# Substitutions in a Minibinder Against Nicotinamidase

The target is nicotinamidase, with the sequence: MIEFEPGQLQEGDALVIVDVQKDFLPGGSLAVSEGDAVVPVLNRYIGEFHQRGLPVYATRDWHPPDHCSFREQGGIWPPHCIAGTEGAEYAPGLRLPATAVTISKATTPEKDAYSGFDDTDLAARLHAVGVKRVFVGGLATDYCVLNTVRDALNEGFGVMLLRDAVRAVDVQPGDGDRAEREMESLGARPVKLGAR

The starting minibinder has the sequence: MTEEEVLRRIEKTVKEHREIFERENAYQRAIFERGINHVEVFLKADREERKRIIARLKYRLKRAFSEDMKEFLRKLIENLEILLAQ

Predicted starting complex, target first:
């Protein structure tokens, strides 16, 4: 794992924050253990990107009430991140700048999307502003982060995995670790923000 | 092919793949379990909902990255399409 210094940020870098939403935090309908711990770390990354004029993207699950990922529809999850509800809101402490671009995913009943790229305009937006390398963090390591990282690599972006800013569901012990190893094997570089 | 024969083929497919996906990452296991749940919903569904369930599985197949997952989803879809045609 590489300790990343903010001075190494460059033109073509973008921050992609994955699904840091109330329903995925402790107390939410699909809580990720210690999921709220990513927020202060992501705020440090947000600050470094924003002050350098580098773009920030935030994905969100934005489901209809009858989304295919829900148990009554044949999915495996409890209802969560239903569009327009409090549970779908970003974490209250997450300091997204006004210029951050929101990417809503999995918005129709029939389309399940773990990846922020799946049936969204994220790739087109990133290419349009000349992004070459994406820094990916958020929730959850073993689901949406993994799949967003995979798709980013397939789109031709360099990927830095913010290992200090991810948390796993860990349905089975070690799921997060396996997902991280898979992301590395696909070409993602795990990093953490250097001490300051 | 009778409905019973199709259901036995589905059960065999699930059994053959369970051990494979229990050793896989969380995402792969989630897709496997979703396939099983979709069969259960399919069997109780009307014709229009059955078509939607098959479409959901086909969408997932198009995005599958492992050959084991592709094989599982193909077999599931194939058998559900036989049931839909009946």

All structures and outcomes described here come from computer predictions of the binding interface, not from measurements.

1. The first step combines E33M and N37F, and the variant ranks far lower than the starting design. Both positions lie in the binder's second helix, where Glu33 only grazes target Ile76, while Asn37 rests against target Gly74 and hydrogen bonds to the backbone of Gly75. The variant cannot be placed reliably on the target, so its contacts are unknown. A phenylalanine side chain cannot supply that hydrogen bond, which may explain the drop, although the two substitutions are not tested separately. The starting design remains the incumbent, the best design so far.

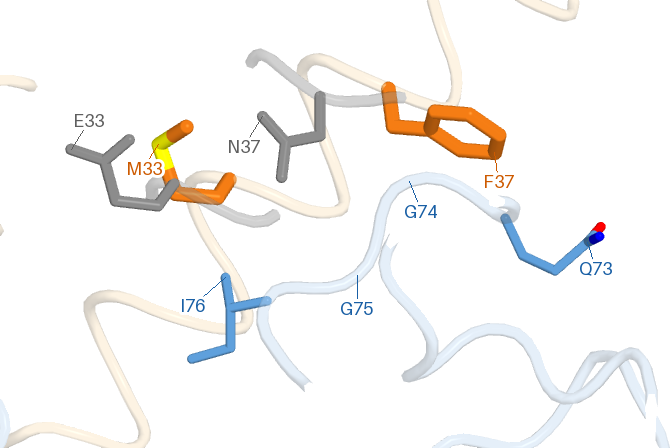
N37F and E33M near target Gln73, Gly74, Gly75 and Ile76, with old side chains in gray, new ones in orange and target residues in blue. Dashes in these pictures mark polar contacts in a single prediction; the text counts only contacts that most of the models share.

2. With A26L and E33K, computed binding goes down sharply. Binder Ala26, at the start of the second helix, nestles against target Asp142, Tyr143 and Asp175, and a space that suits a methyl group may be too tight for leucine. E33K also reverses a charge at the edge of the interface. The prediction gives no dependable arrangement of the complex, and this step alone cannot tell the two effects apart. Neither substitution is kept.

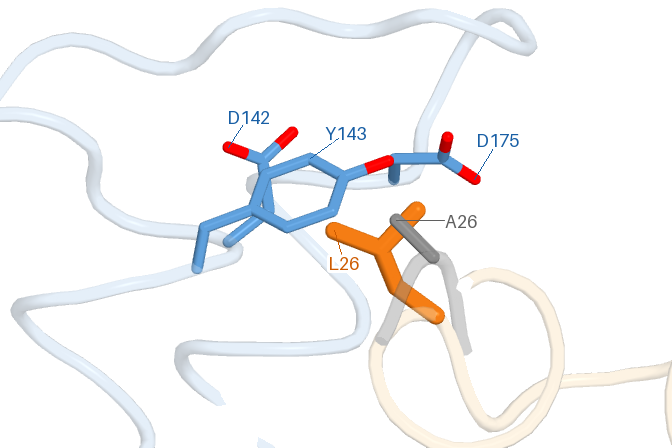
A26L beside target Asp142, Tyr143 and Asp175.

3. Pairing A26G with R29V gives a much poorer predicted binder. In the incumbent, Arg29 of the second helix lies along target Gln172, hydrogen bonds to it and forms a salt bridge with Asp175, despite the like charge of target Arg178 nearby. A valine side chain can make neither polar interaction, while glycine removes the methyl group at binder position 26 and tends to destabilize helices. Either loss could matter, but the variant's position on the target is too uncertain to say. The incumbent stands.

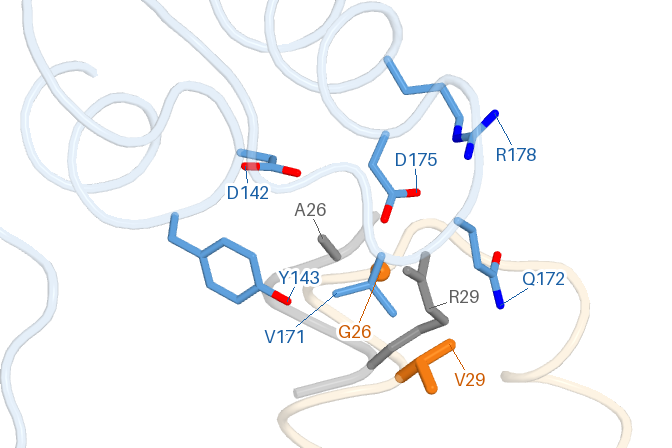
A26G and R29V with target Asp142, Tyr143, Gln172, Asp175 and Arg178.

4. A26L on its own is predicted to impair binding severely. Again no trustworthy complex emerges, and this time a single substitution is responsible, so the result of step 2 does not need E33K to explain it. The likely cause is crowding: alanine fits closely against target Asp142, Tyr143 and Asp175, and the extra carbons of leucine would push the helix away. The binder keeps Ala26.

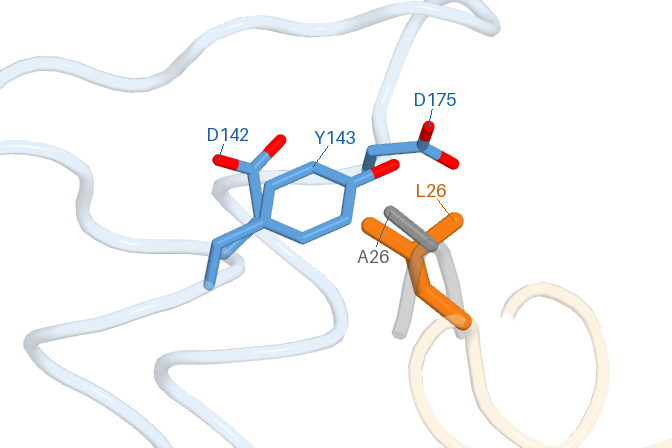
A26L and the target residues Asp142, Tyr143 and Asp175.

5. The variant carrying N25M and Y27H ranks lower than the incumbent. Binder Asn25, in the loop before the second helix, hydrogen bonds to target Glu182, whereas methionine simply lies against Leu146, Arg178 and Glu182. On the helix, His27 keeps the tyrosine's contacts with target Tyr114 and Asn147 and adds Tyr143 and Leu146. Elsewhere, target Asp119 gains a hydrogen bond from binder Tyr59 and a salt bridge from Arg63. Wider contact therefore does not guarantee a higher rank. The lost hydrogen bond to Glu182 may outweigh the additions, but the contacts do not settle the matter, and the pair is dropped.

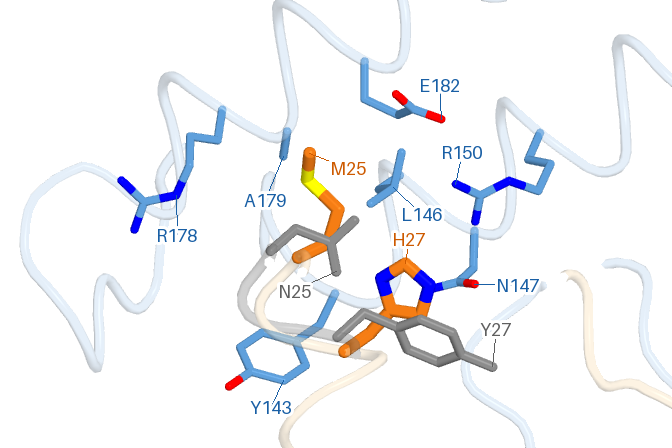
Y27H and N25M among target Tyr143, Leu146, Asn147, Arg178 and Glu182.

6. N37Q and V41M together are predicted to diminish binding. Both sit on the second helix facing the target loop around Gly74, which binder Asn37 contacts directly and Val41 only brushes. The variant's own contacts cannot be read with confidence. Glutamine retains the amide of asparagine but carries it one carbon farther out, so the hydrogen bond to the backbone of target Gly75 may depend on exact reach. The longer methionine could equally be crowding the loop. The incumbent is unchanged.

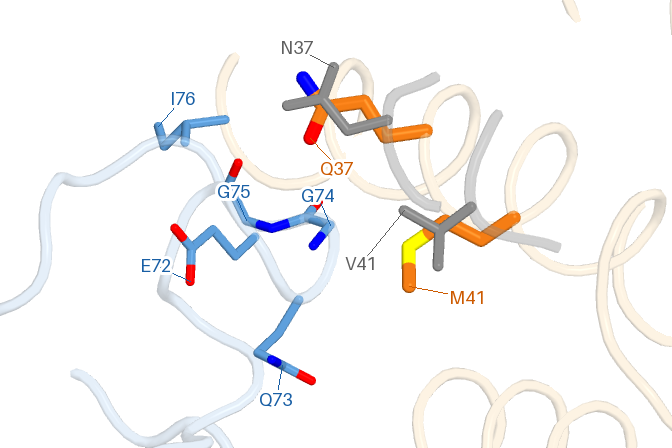
N37Q and V41M alongside the target segment from Glu72 to Ile76.

7. Computed binding falls steeply when A26I is combined with F65Y. In the incumbent, Phe65 lies in a loop following Arg63 of the third helix and leans on target Arg150. The variant has no reliable placement in which to examine either new side chain. Suspicion falls on Ile26, which is as bulky as the leucine of step 4, and the effect of the tyrosine cannot be judged from this pair. Both are set aside.

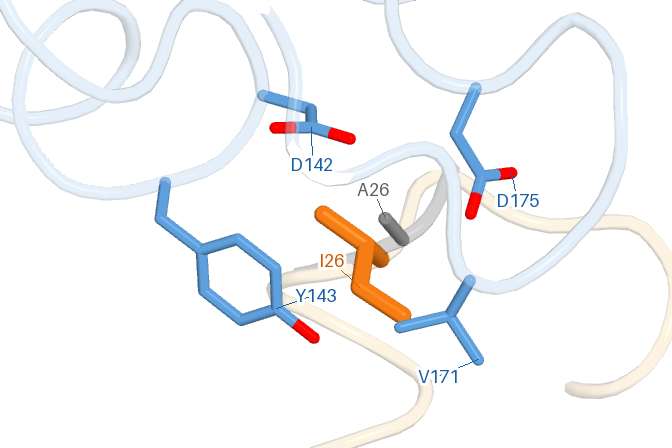
A26I with target Asp142, Tyr143, Val171 and Asp175.

8. N37H with R56K makes a far poorer predicted binder. Arg56, in the binder's third helix, touches target Cys68, forms a salt bridge with Glu110 and hydrogen bonds to the backbone of Gln73. Lysine preserves the charge with fewer hydrogen bond donors, and histidine puts a ring in place of the compact amide of binder Asn37. The modelled complex is too uncertain to show what either does. Every variant that replaces Asn37 has ranked lower, which suggests that asparagine suits the target loop, although each also carries a second substitution. The starting design is still the incumbent.

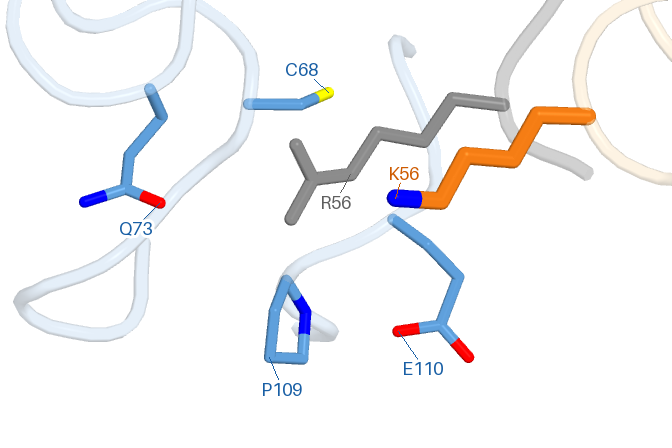
R56K near target Cys68, Gln73, Pro109 and Glu110.

9. E22H and I31V leave computed binding essentially unchanged. Position 22, in the binder's first helix, only skims target Gln172 as either glutamate or histidine. In the second helix, Ile31 has a faint contact with target Tyr114 that the shorter valine does not maintain. Both positions appear peripheral to the interface, and the incumbent is retained.

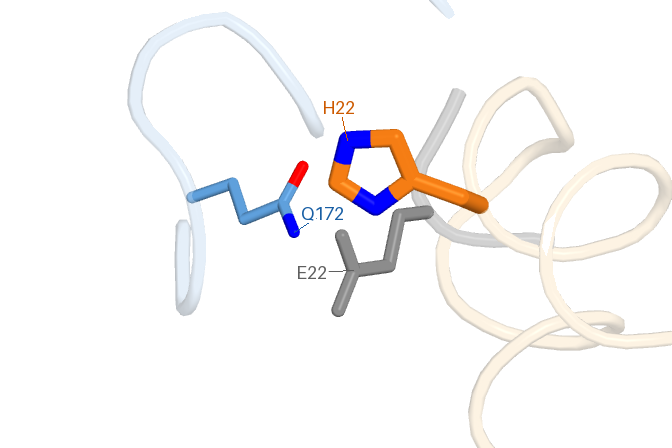
E22H next to target Gln172.

10. The single substitution R56A ranks higher than the incumbent. Alanine gives up the salt bridge with target Glu110 and the hydrogen bond to the backbone of Gln73, yet stays in contact with Cys68 and Glu110. Meanwhile binder Val41 settles against target Gly74, and binder Ala55 against Glu110. A plausible reading is that a long side chain here, whether arginine or the lysine of step 8, holds the surfaces apart, and that a closer fit is worth more than the polar bonds. The R56A variant becomes the incumbent.

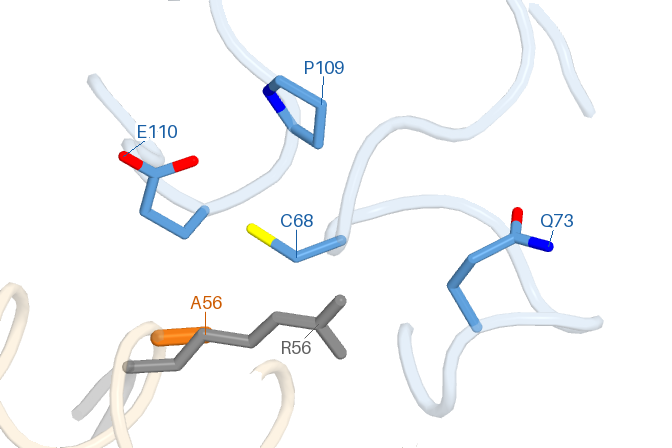
R56A with target Cys68, Gln73, Pro109 and Glu110.

11. E49K is predicted to boost binding. Glu49, in the binder's third helix, has no lasting contact with the target, whereas lysine hydrogen bonds to the backbone of target Glu72 and lies against Gln73. Binder Arg52 also gains a salt bridge with target Asp66 and a hydrogen bond to its backbone. Lysine can donate a hydrogen bond to a backbone carbonyl, as a carboxylate cannot, and its positive charge probably suits this acidic neighborhood. E49K is carried forward with R56A.

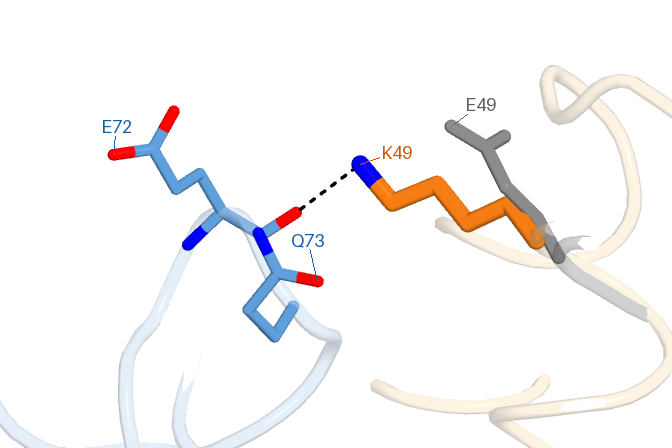
E49K beside target Glu72 and Gln73.

12. Adding R60I and F65Y yields a better predicted binder. In the incumbent, Arg60 of the third helix forms salt bridges with target Asp112 and Asp118 and hydrogen bonds to the Asp112 backbone; isoleucine makes no persistent contact. Binder Tyr65 still leans on target Arg150, as phenylalanine does, and now hydrogen bonds to it as well. Elsewhere, binder Arg34 meets target Gly75, and Arg52 recovers the contact and salt bridge with target Glu110 seen in the starting design. The tyrosine's hydroxyl may supply the gain, or removing the long arginine may let the helices shift, and the pair does not distinguish these explanations. It does support Ile26 as the problem in step 7. Both substitutions join the incumbent.

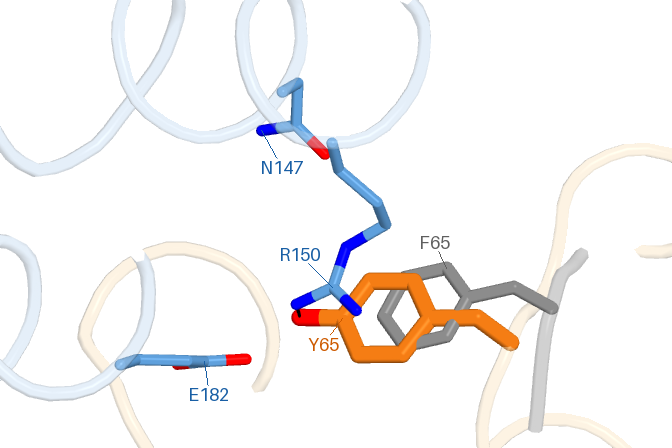
F65Y with target Asn147, Arg150 and Glu182.

13. R29N and E33D are predicted to impair binding greatly. Asparagine at binder position 29, shorter than arginine and uncharged, loses both the contact with target Gln172 and the salt bridge with Asp175. Asp33 grazes target Ile76 much as glutamate does. The contacts thus point to the loss of Arg29, in agreement with step 3, although aspartate is also a poorer helix former than glutamate and may contribute. Neither substitution is adopted.

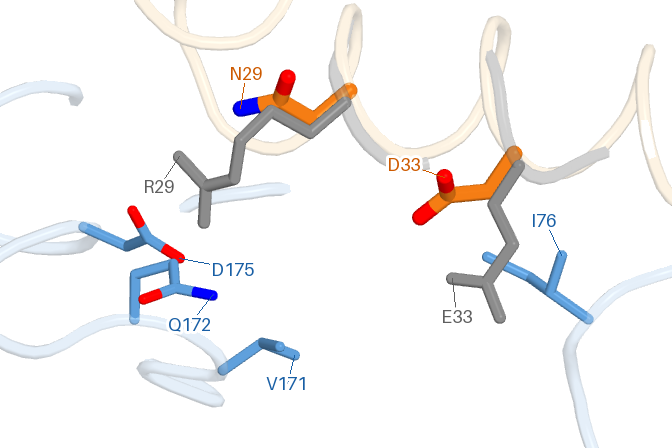
R29N and E33D with target Ile76, Val171, Gln172 and Asp175.

14. With Y27T and R34A, computed binding goes up. Binder Thr27 stays against target Tyr114 and forms hydrogen bonds that the tyrosine lacks, to Asn147 and to the backbone of Asp142. Farther along the second helix, Ala34 gives up the arginine's salt bridge with target Asp112 and only brushes Gly74, Gly75 and Ile76. Binder Asn25 gains contact with target Leu146 and Asn37 a hydrogen bond to the backbone of target Arg71, while His38 loses one to the backbone of target Gln73. A hydroxyl held close to the helix seems better placed for hydrogen bonding here than the rings of tyrosine or the histidine of step 5, though reduced bulk at position 34 could also account for the gain. The pair is carried forward.

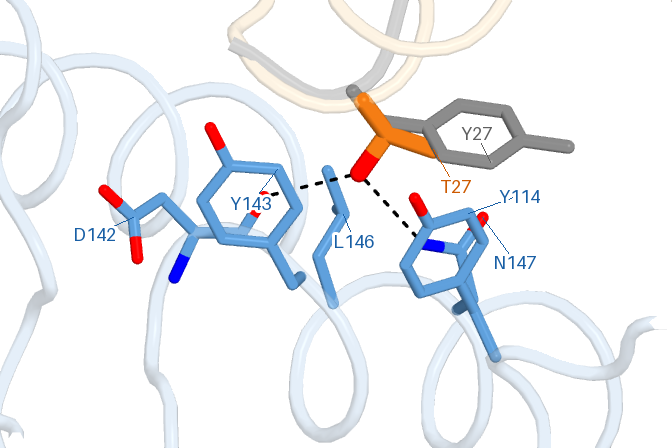
Y27T among target Tyr114, Asp142, Tyr143, Leu146 and Asn147.

15. Y59D ranks lower than the incumbent. Tyr59, in the binder's third helix, lies across target Lys111 and Asp118 and hydrogen bonds to the latter, while aspartate keeps only the Lys111 contact. Binder Arg63 gains a hydrogen bond to the backbone of target Asp112, but Tyr65 loses its bond to target Arg150. Aspartate probably suffers from its short reach and from bringing negative charge toward target Asp112, Asp118 and Asp119. Tyr59 stays.

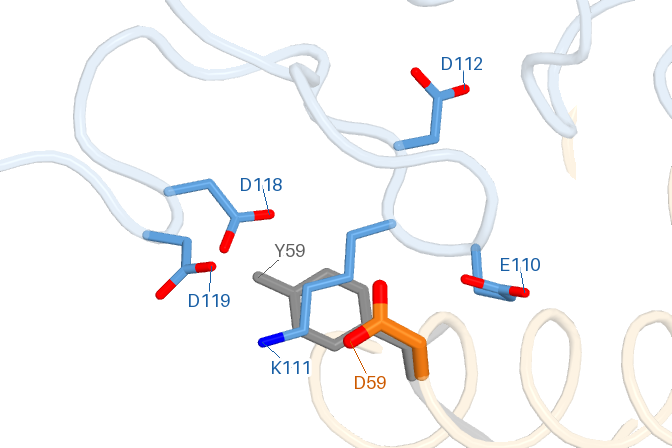
Y59D near target Glu110, Lys111, Asp112, Asp118 and Asp119.

The best design overall is the incumbent from step 14, carrying Y27T, R34A, E49K, R56A, R60I and F65Y. It ranks far higher than the starting design, and its interface is predicted with confidence.

Its sequence is: MTEEEVLRRIEKTVKEHREIFERENATQRAIFEAGINHVEVFLKADREKRKRIIAALKYILKRAYSEDMKEFLRKLIENLEILLAQ

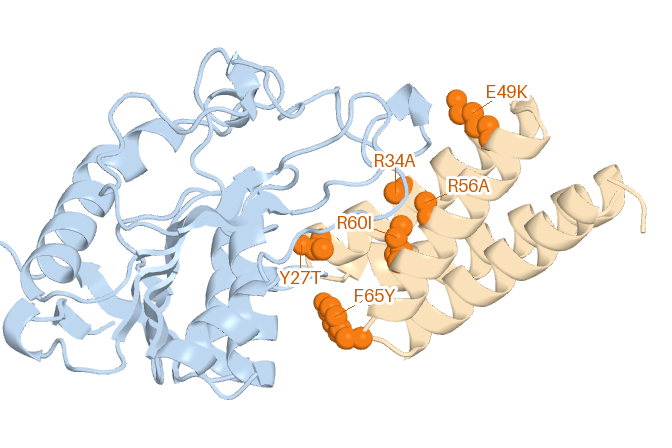
The whole final complex, with the target in pale blue, the binder in pale orange and the side chains that differ from the start as orange spheres.

Against this target, the predictions favor small side chains where the binder's helices come closest: alanine at 26 against target Asp142, Tyr143 and Asp175, and alanine at 56 against Cys68 and Glu110. Polar residues of modest size supply hydrogen bonds, with binder Asn25 reaching target Glu182, Thr27 reaching Asp142 and Asn147, and Asn37 and His38 holding the target backbone around Gly74. Tyrosines at binder positions 59 and 65 combine ring contact with hydrogen bonds to target Asp118 and Arg150, respectively.

Positive charge suits this acidic surface at particular places. Binder Arg29 pairs with target Asp175, Arg52 with Asp66 and Glu110, and Arg63 with Asp118 and Asp151, while Lys49 reaches the backbone of Glu72. Not every salt bridge is worth keeping, however, since the design ranks higher without Arg56 and, in paired substitutions, without Arg34 and Arg60. The predictions argue most directly against bulk at binder position 26 and acidic side chains at 49 and 59. On the weaker evidence of paired substitutions, they also disfavor glycine at 26, a short neutral residue at 29 and anything larger than asparagine at 37.